The target was a cyclic nucleotide-binding domain-containing protein from Chloroflexota.

Target sequence: MAYYPDLIQVFKTIPLFLDLKEFQLAKLAEIAEISEFESHSPILKEGAKPDCIYIVLEGEIKVEVFVPVCGNSETSRLGPLDILGWSALTPVVRQRTGTATAVTNCSLLKLDSRKLITLCEQDHDIGFIIYKRISNVTARSFLTTRLQLMNLLMAYCHDRSPAPDQE

Starting nanobody, numbered sequentially along the chain: QVQLVESGGALVQPGGSLRLSCAASGRSFSRLVTRWYRQAPGKEREWVAYINSSGGFKLYEDSVKGRFTISRDDARNTVYLQMNSLKPEDTAVYYCAARNSFDSGSPEYWGQGTQVTVSS

Computed backbone of the complex, before any changes:
């Protein structure tokens, strides 16, 4: 039995869950645990099956993807209150899309994805908050990726354009 | 194996202060998270405070927030609970509990408790 009353206090520190009632926070606490990771240890591995999400309580995490020819390329850094591994709550994503590594010692709140999905289906206040956050995170990621793609396409088009004035 | 020994419990007047100590034996102190609990006569044990292995993340039960401070001294393998502005309702046996949070299969280790009495 891994339930600890202090986990309710952890959820009270997270703005995402501010509007939830105590009994709802207790349900989240029942499916959660605090896990710690040493500096330089892996937290998520690209290609692995997504089975949980994490909320950062302390520490810094880097997220990398493997790019053929280039090797590992850092795509983001995460710190306290950032959420890692959202794809575990989206059934169409069947593999971790990046490798997350602790930069410092990290303390994380771990939530099993299957249990969290079930809880979201049973308690729609929790479900609304979680999936609203997922939609915003996904939208930000899409816009970032779109901007990066546009920059690459602009560079490609400039290389093929006749003598622009500022090159 | 980890053994925990609490100390510092005493009789104190309301408004007074005490510092409890939780000394850990063994080589794994740096990987331990620590919780303080208390149990008053006739009541269930309740959680009081939490500190993670680095000391950078701390939590407090609402009724003690602002009055109690948890801290750790890695050189002495000891976790402290500084209790200020003590009230009669703080009277209880205080226990520390610790576990290796880097290992999800780690057992919970418990101390024997130390008595704190706040008497008007």
């Amino acid at each position: 039995m891994a339930y600890y009353p202090d986990l309710i206090q952890v959820f009270k520190t997270i703005p995402l869950f501010l509007d939830l009632k105590e009994f709802q926070l207790a349900k989240l606490a029942e499916i959660a645990e605090i896990s710690e990771f040493e500096s330089h240890s892996p937290i998520l591995k690209e290609g692995a099956k997504p089975d949980c999400i994490y909320i950062v309580l302390e520490g810094e995490i880097k997220v990398e993807v493997f790019v053929p020819v280039c090797g590992n390329s850092e795509t983001s850094r995460l710190g306290p209150l950032d959420i890692l591994g959202w794809s575990a709550l989206t059934p169409v994503v069947r593999q971790r899309t990046g490798t997350a590594t602790a930069v410092t010692n990290c303390s994380l709140l771990k939530l099993d994805s299957r249990k969290l999905i079930t809880l979201c289906e049973q308690d729609h206040d929790i479900g609304f908050i979680i999936y609203k956050r997922i939609s915003n995170v996904t939208a930000r990621s899409f816009l970032t990726t779109r901007l990066q793609l546009m920059n690459l396409l602009m560079a490609y088009c400039h290389d093929r354009s006749p003598a622009p004035d500022q090159e | 194996q980890v053994q925990l020994v609490e100390s510092g419990g005493a009789l104190v007047q309301p408004g007074g202060s005490l510092r409890l100590s939780c000394a850990a034996s063994g080589r794994s102190f740096s990987r331990l998270v620590t919780r303080w609990y208390r149990q008053a006569p006739g009541k269930e044990r309740e959680w009081v405070a939490y500190i993670n292995s680095s000391g950078g993340f701390k939590l407090y039960e609402d009724s003690v927030k602002g009055r109690f401070t948890i801290s750790r001294d890695d050189a002495r393998n000891t976790v402290y609970l500084q209790m200020n502005s003590l009230k009669p309702e703080d009277t209880a046996v205080y226990y520390c509990a610790a576990r290796n949070s880097f290992d999800s299969g780690s057992p919970e280790y418990w101390g024997q408790g130390t008595q704190v009495t706040v008497s008007s």

All structures were predicted, and the binding outcomes were computed from their interfaces rather than measured.

## Candidate 1

The binder received alanine in place of Ser28, which had no steady target contact, and arginine in place of Phe102, which rested against target Glu36, Phe37 and Glu38. The modelled complex appeared more stable than the starting one, and both substitutions were kept.

Arg102, in CDR3, gave up Phe37 but formed a salt bridge with Glu38. Ala28 made no steady contact, so positive charge at this acidic patch probably explained the gain. Elsewhere, binder Asp62 gained a hydrogen bond to target Gln9, and binder Ser101 lost its backbone bond to target Glu36.

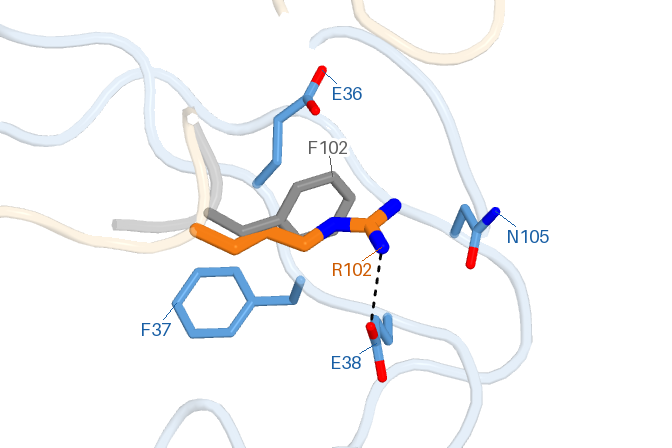
Arginine (orange) in place of Phe102 (gray), with target Glu36, Phe37 and Glu38 (blue). Each close-up shows one of several predicted models, with close polar atoms joined by dashes; only those that persist from model to model count as bonds in the text.

## Candidate 2

CDR2 took tyrosine in place of Ser54, which hydrogen-bonded to target Glu58, and arginine in place of Phe57, which lay against target Val10 and Leu57. Predicted binding was far weaker than for candidate 1, with no reliable placement. Tyrosine may have crowded a small polar site, or arginine may have suited the hydrophobic patch poorly.

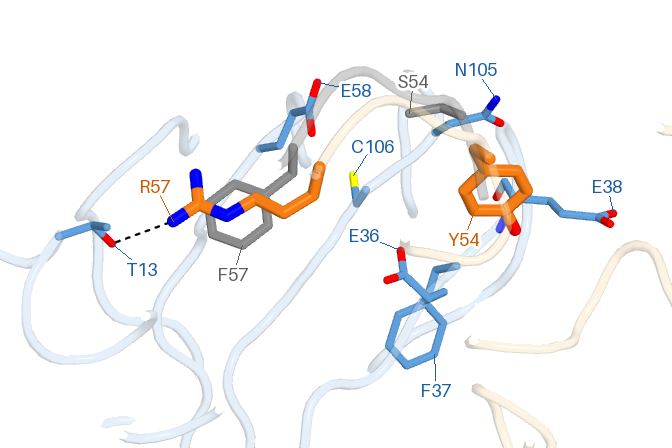
Tyrosine and arginine in place of Ser54 and Phe57, with target Thr13, Glu58 and Asn105.

## Candidate 3

Glutamine went in place of Arg31, salt-bridged to target Glu38, and asparagine in place of Tyr50, which touched target Ile34. The predicted change from candidate 1 was a large drop in binding. The pose was uncertain, and losing either the charge or the aromatic cover could have been responsible.

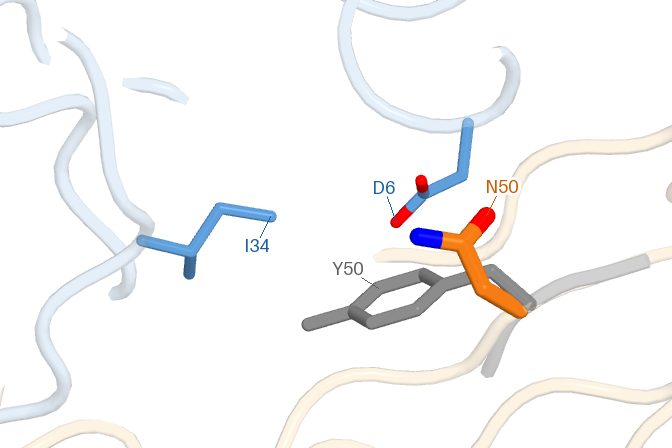
Asparagine in place of Tyr50, with target Asp6 and Ile34.

## Candidate 4

Aspartate went in place of Val33, which grazed target Glu36, and arginine in place of Leu59, which contacted the target's helical Asp6, Gln9 and Val10. So edited, the binder was predicted to bind about as strongly as candidate 1, which remained the best design so far.

The pose changed: Arg59 met target Leu57, Glu58 and Pro80 and hydrogen-bonded to the Leu57 backbone, while Asp33 had no steady partner. The tie therefore said little about arginine's fit at the original site.

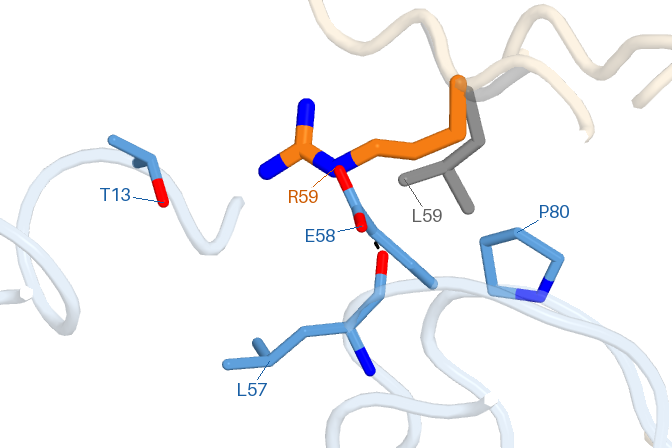
Arginine in place of Leu59, with target Leu57, Glu58 and Pro80 and the old binder laid onto the new pose.

## Candidate 5

This candidate had arginine in place of Ser53 and asparagine in place of Ser101. Both serines had hydrogen-bonded to target Glu36. The pair was expected to weaken candidate 1's complex greatly. No dependable pose emerged, perhaps because larger side chains could not fit around that glutamate.

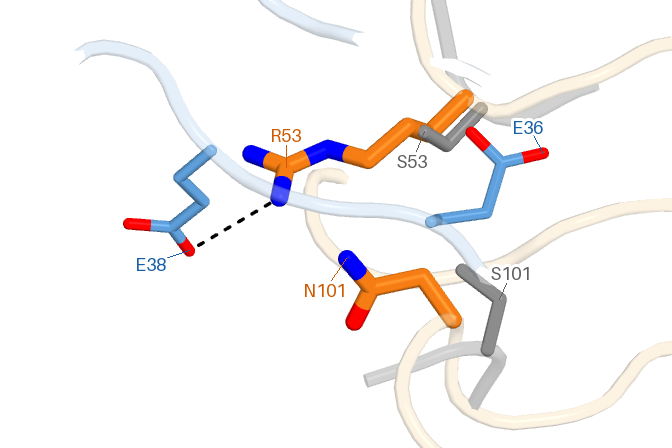
Arginine and asparagine in place of Ser53 and Ser101, with target Glu36 and Glu38.

## Candidate 6

Leucine went in place of both Phe57, which covered target Val10 and Leu57, and Arg102, which contacted target Glu36 and Glu38. The modelled complex appeared less stable than candidate 1's. Binder Leu57 no longer reached Val10, and Leu102 touched only Glu38, without a salt bridge. Either loss may have mattered.

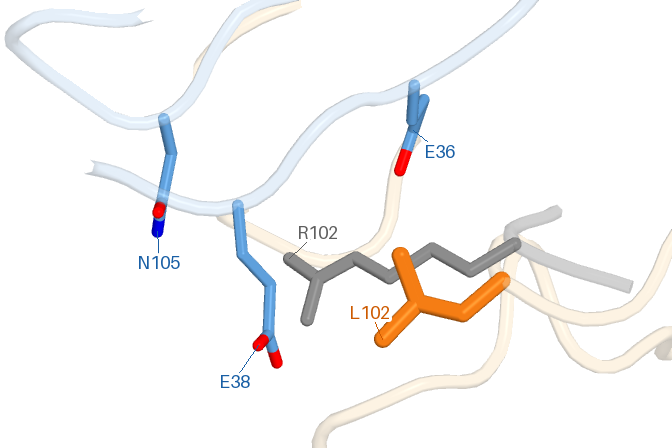
Leucine in place of Arg102, with target Glu36 and Glu38.

## Candidate 7

The binder took serine in place of Asn52, hydrogen-bonded to target Glu58 and Ser107, and threonine in place of Leu59, which sat against the target helix. It was predicted to bind far more weakly than candidate 1. Its placement was unresolved, possibly because the shorter side chains fell short of their partners.

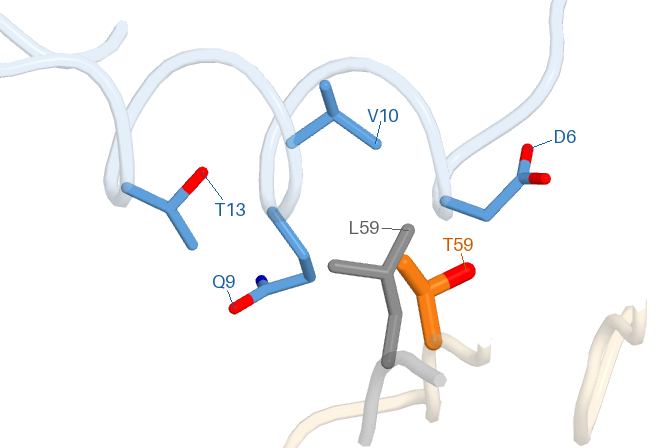
Threonine in place of Leu59, with target Asp6, Gln9 and Val10.

## Candidate 8

Phenylalanine went in place of Asn52, the partner of target Glu58 and Ser107, and glutamine in place of Gly56, which brushed Glu58. Computed binding fell sharply from candidate 1, with no settled pose. Phenylalanine's ring cannot make asparagine's hydrogen bonds, and replacing glycine may have strained the CDR2 loop.

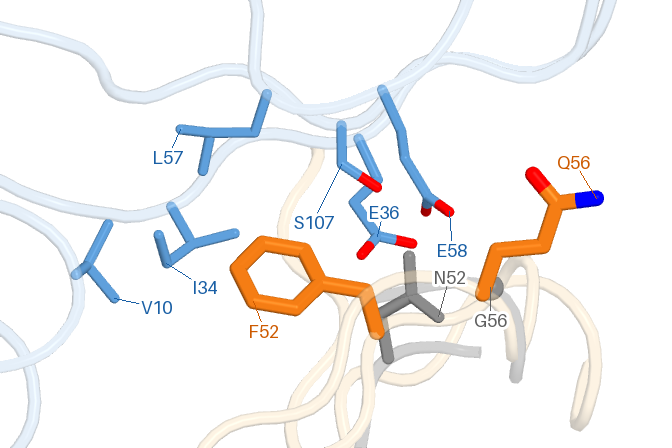
Phenylalanine and glutamine in place of Asn52 and Gly56, with target Glu58 and Ser107.

## Candidate 9

Methionine went in place of Phe57, on target Val10 and Leu57, and histidine in place of Arg102, salt-bridged to target Glu38. With these, the binder was expected to bind much less strongly than candidate 1. It could not be placed reliably, plausibly because methionine lacks a rigid ring and histidine is mostly uncharged.

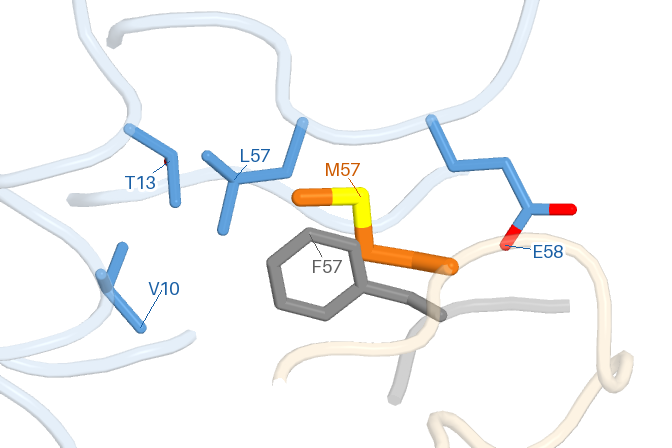
Methionine in place of Phe57, with target Val10 and Leu57.

## Candidate 10

CDR1 received tyrosine in place of Arg31, which paired with target Glu38, and arginine in place of Val33, which skimmed target Glu36. Together they were predicted to weaken candidate 1's complex severely. The pose was doubtful, leaving a lost salt bridge and crowding as possible causes.

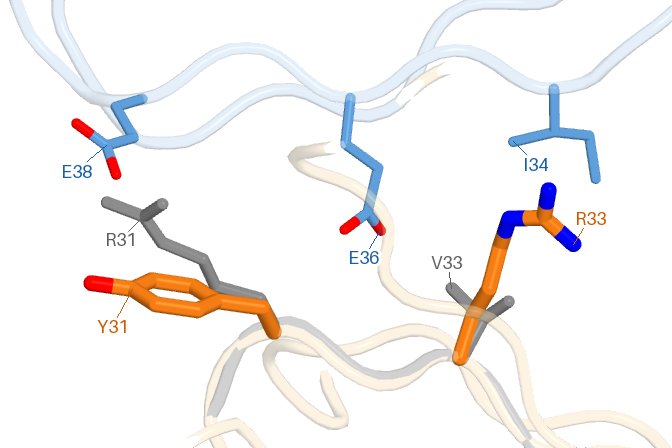
Tyrosine and arginine in place of Arg31 and Val33, laid onto the earlier pose, with target Glu36 and Glu38.

## Candidate 11

Lysine went in place of Arg31, salt-bridged to target Glu38, and isoleucine in place of Leu59, against target Asp6, Gln9 and Val10. Predicted binding favored this variant over candidate 1, and both substitutions were carried forward.

Lys31 only grazed Glu38, and Ile59 kept just Gln9 and Val10. These reduced contacts did not explain the gain.

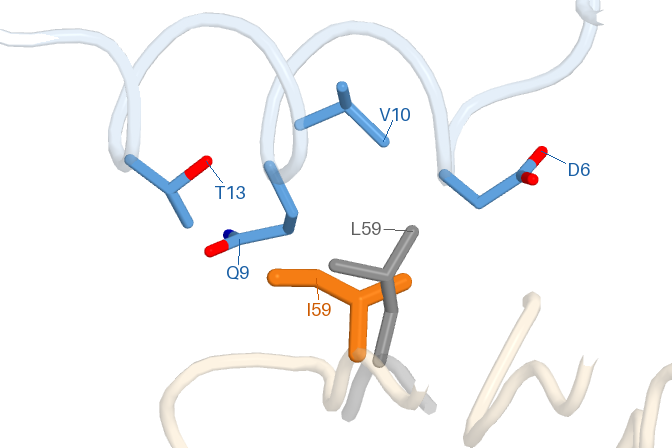
Isoleucine in place of Leu59, with target Asp6, Gln9 and Val10.

## Candidate 12

The binder took asparagine in place of Ser54, hydrogen-bonded to target Glu58, and valine in place of Glu108, in slight contact with target Tyr4. The modelled complex appeared far less stable than candidate 11's and had no clear pose. Disturbing the serine's bond was a plausible cause, though neither substitution was tested alone.

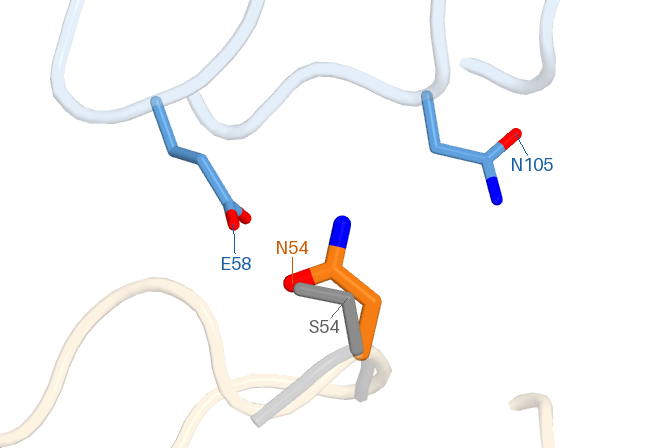
Asparagine in place of Ser54, laid onto the earlier pose, with target Glu58 and Asn105.

## Candidate 13

Isoleucine went in place of Tyr50, against target Ile34, and glutamine in place of Phe57, against target Val10 and Leu57. This binder was predicted to bind far more weakly than candidate 11. No trustworthy placement emerged, probably because the hydrophobic patch lost its aromatic partners.

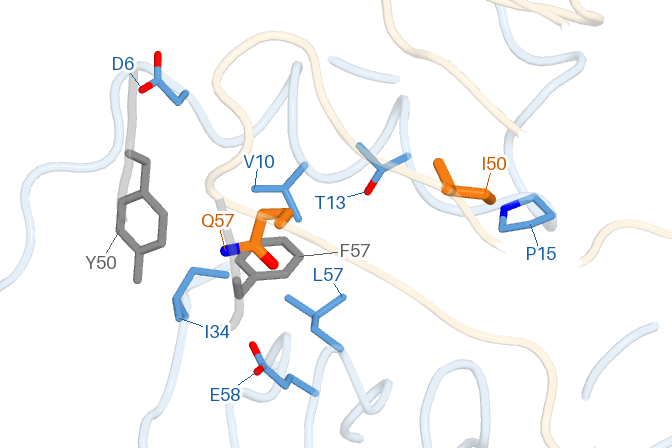
Isoleucine and glutamine in place of Tyr50 and Phe57, with target Val10, Ile34 and Leu57.

## Candidate 14

Tyrosine went in place of Phe57, on target Val10 and Leu57, and alanine in place of Ser101, hydrogen-bonded to target Glu36. Predicted binding was essentially unchanged, so candidate 11 remained the best design so far.

Tyr57 kept both contacts, suggesting that either ring served. Ala101 still touched Glu36 and made a backbone-to-backbone hydrogen bond with it, perhaps offsetting the lost hydroxyl.

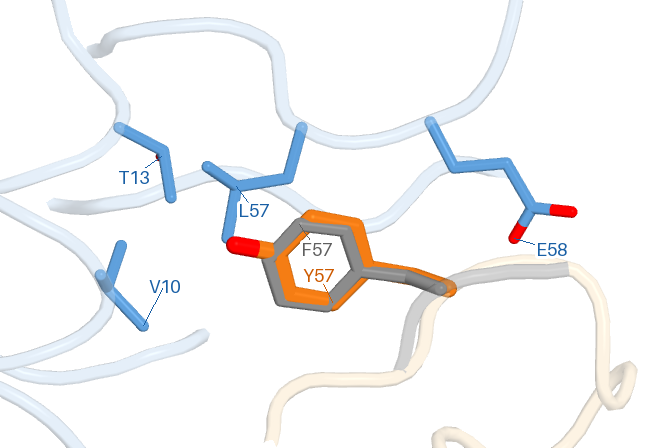
Tyrosine in place of Phe57, with target Val10 and Leu57.

## Candidate 15

CDR2 received valine in place of Ser53, hydrogen-bonded to target Glu36, and lysine in place of Ile59, against target Gln9 and Val10. So changed, the binder was expected to bind far less strongly than candidate 11. Its pose was unresolved; the missing hydroxyl or a charge beside Val10 may have been the cause.

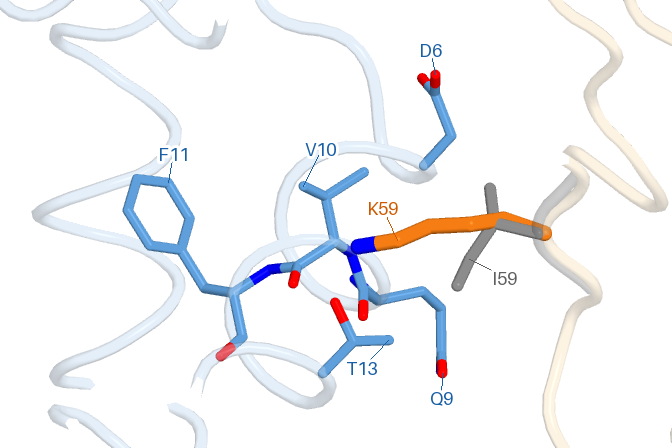
Lysine in place of Ile59, laid onto the earlier pose, with target Gln9 and Val10.

## Candidate 16

Arginine went in place of Lys31, which grazed target Glu38, and glycine in place of Ser101, which touched and hydrogen-bonded to target Glu36. The pair was expected to strengthen the complex relative to candidate 11, and both were kept.

Arg31 only brushed Glu36 and Glu38, while Gly101 bonded backbone to backbone with Glu36. Glycine may have let CDR3 settle against that target strand, but alanine had made the same bond in a tied candidate, and neither substitution was isolated.

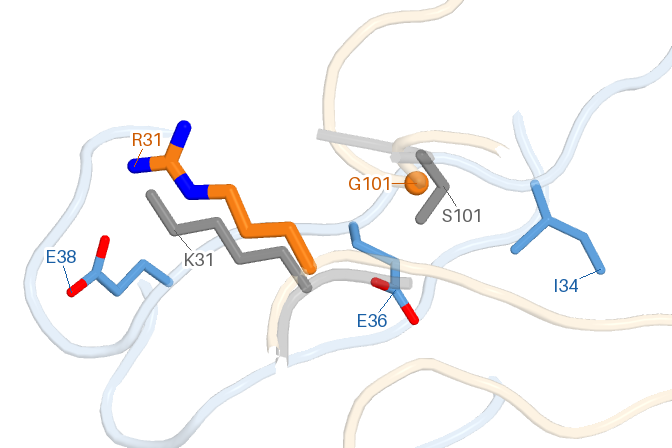
Arginine and glycine in place of Lys31 and Ser101, with target Glu36 and Glu38.

## Candidate 17

On this new background, leucine again went in place of Phe57, on target Val10 and Leu57, and of Arg102, salt-bridged to target Glu38. The modelled complex appeared less stable than candidate 16's. Leu102 lay along target Glu36, Phe37 and Glu38, but this apparently did not make up for losing the salt bridge and binder position 57's contact with Val10.

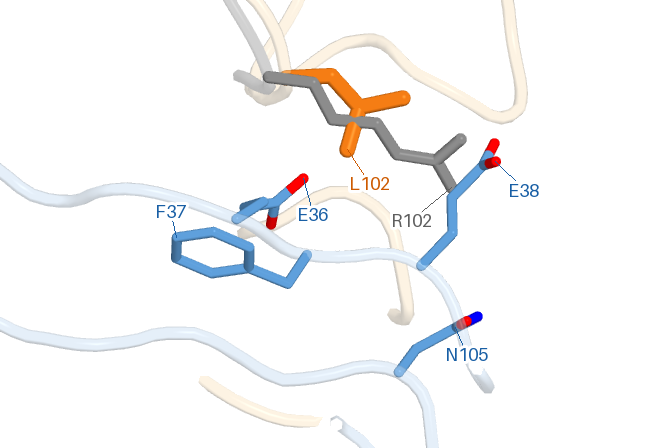
Leucine in place of Arg102, with target Glu36, Phe37 and Glu38.

## Candidate 18

Valine went in place of Ser54, hydrogen-bonded to target Glu58, and leucine in place of Ile59, against target Gln9 and Val10. Predicted binding favored candidate 16 by a wide margin.

Val54 touched target Asn105 instead, Leu59 kept only Val10, and binder Phe57 gained contact with Glu58. Since leucine had been tolerated earlier, the lost hydrogen bond seemed the likelier cause.

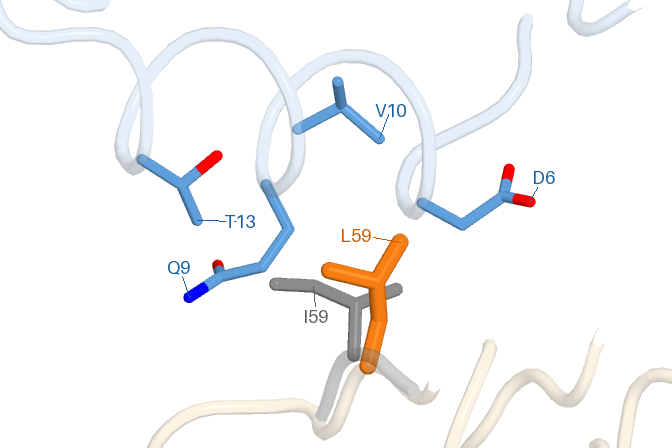
Leucine in place of Ile59, with target Gln9 and Val10.

## Final design and target preferences

Candidate 16 was best overall, with predicted binding far better than the start's and a confidently modelled interface. It differed from the start by Ala28, Ile59, Gly101 and Arg102.

Final sequence: QVQLVESGGALVQPGGSLRLSCAASGRAFSRLVTRWYRQAPGKEREWVAYINSSGGFKIYEDSVKGRFTISRDDARNTVYLQMNSLKPEDTAVYYCAARNGRDSGSPEYWGQGTQVTVSS

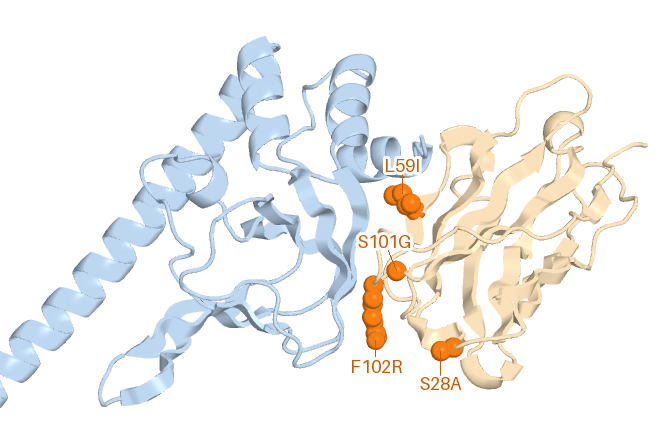
The final complex, with the target pale blue, the binder pale orange and side chains that differ from the start as orange spheres.

The predictions favored small polar CDR2 side chains facing the target's glutamates: Ser53 for Glu36, Ser54 for Glu58, and Asn52 for Glu58 and Ser107. They also favored aromatic or hydrophobic cover nearby, with binder Tyr50 on target Ile34, phenylalanine or tyrosine at 57 on target Val10 and Leu57, and isoleucine at 59 on target Gln9 and Val10. In CDR3, they preferred a very small residue at 101 against target Glu36 and arginine at 102 for target Glu38. Binder Arg35, Trp47 and Asp62, never varied, held the target helix, with salt bridges to its Asp6 and Lys12.

Substitutions always came in pairs, so these assignments remained inferences. The predictions disfavored designs that added bulk at binder positions 52 to 54, removed the ring at 50 or 57, or gave up the positive charge at 31 or 102.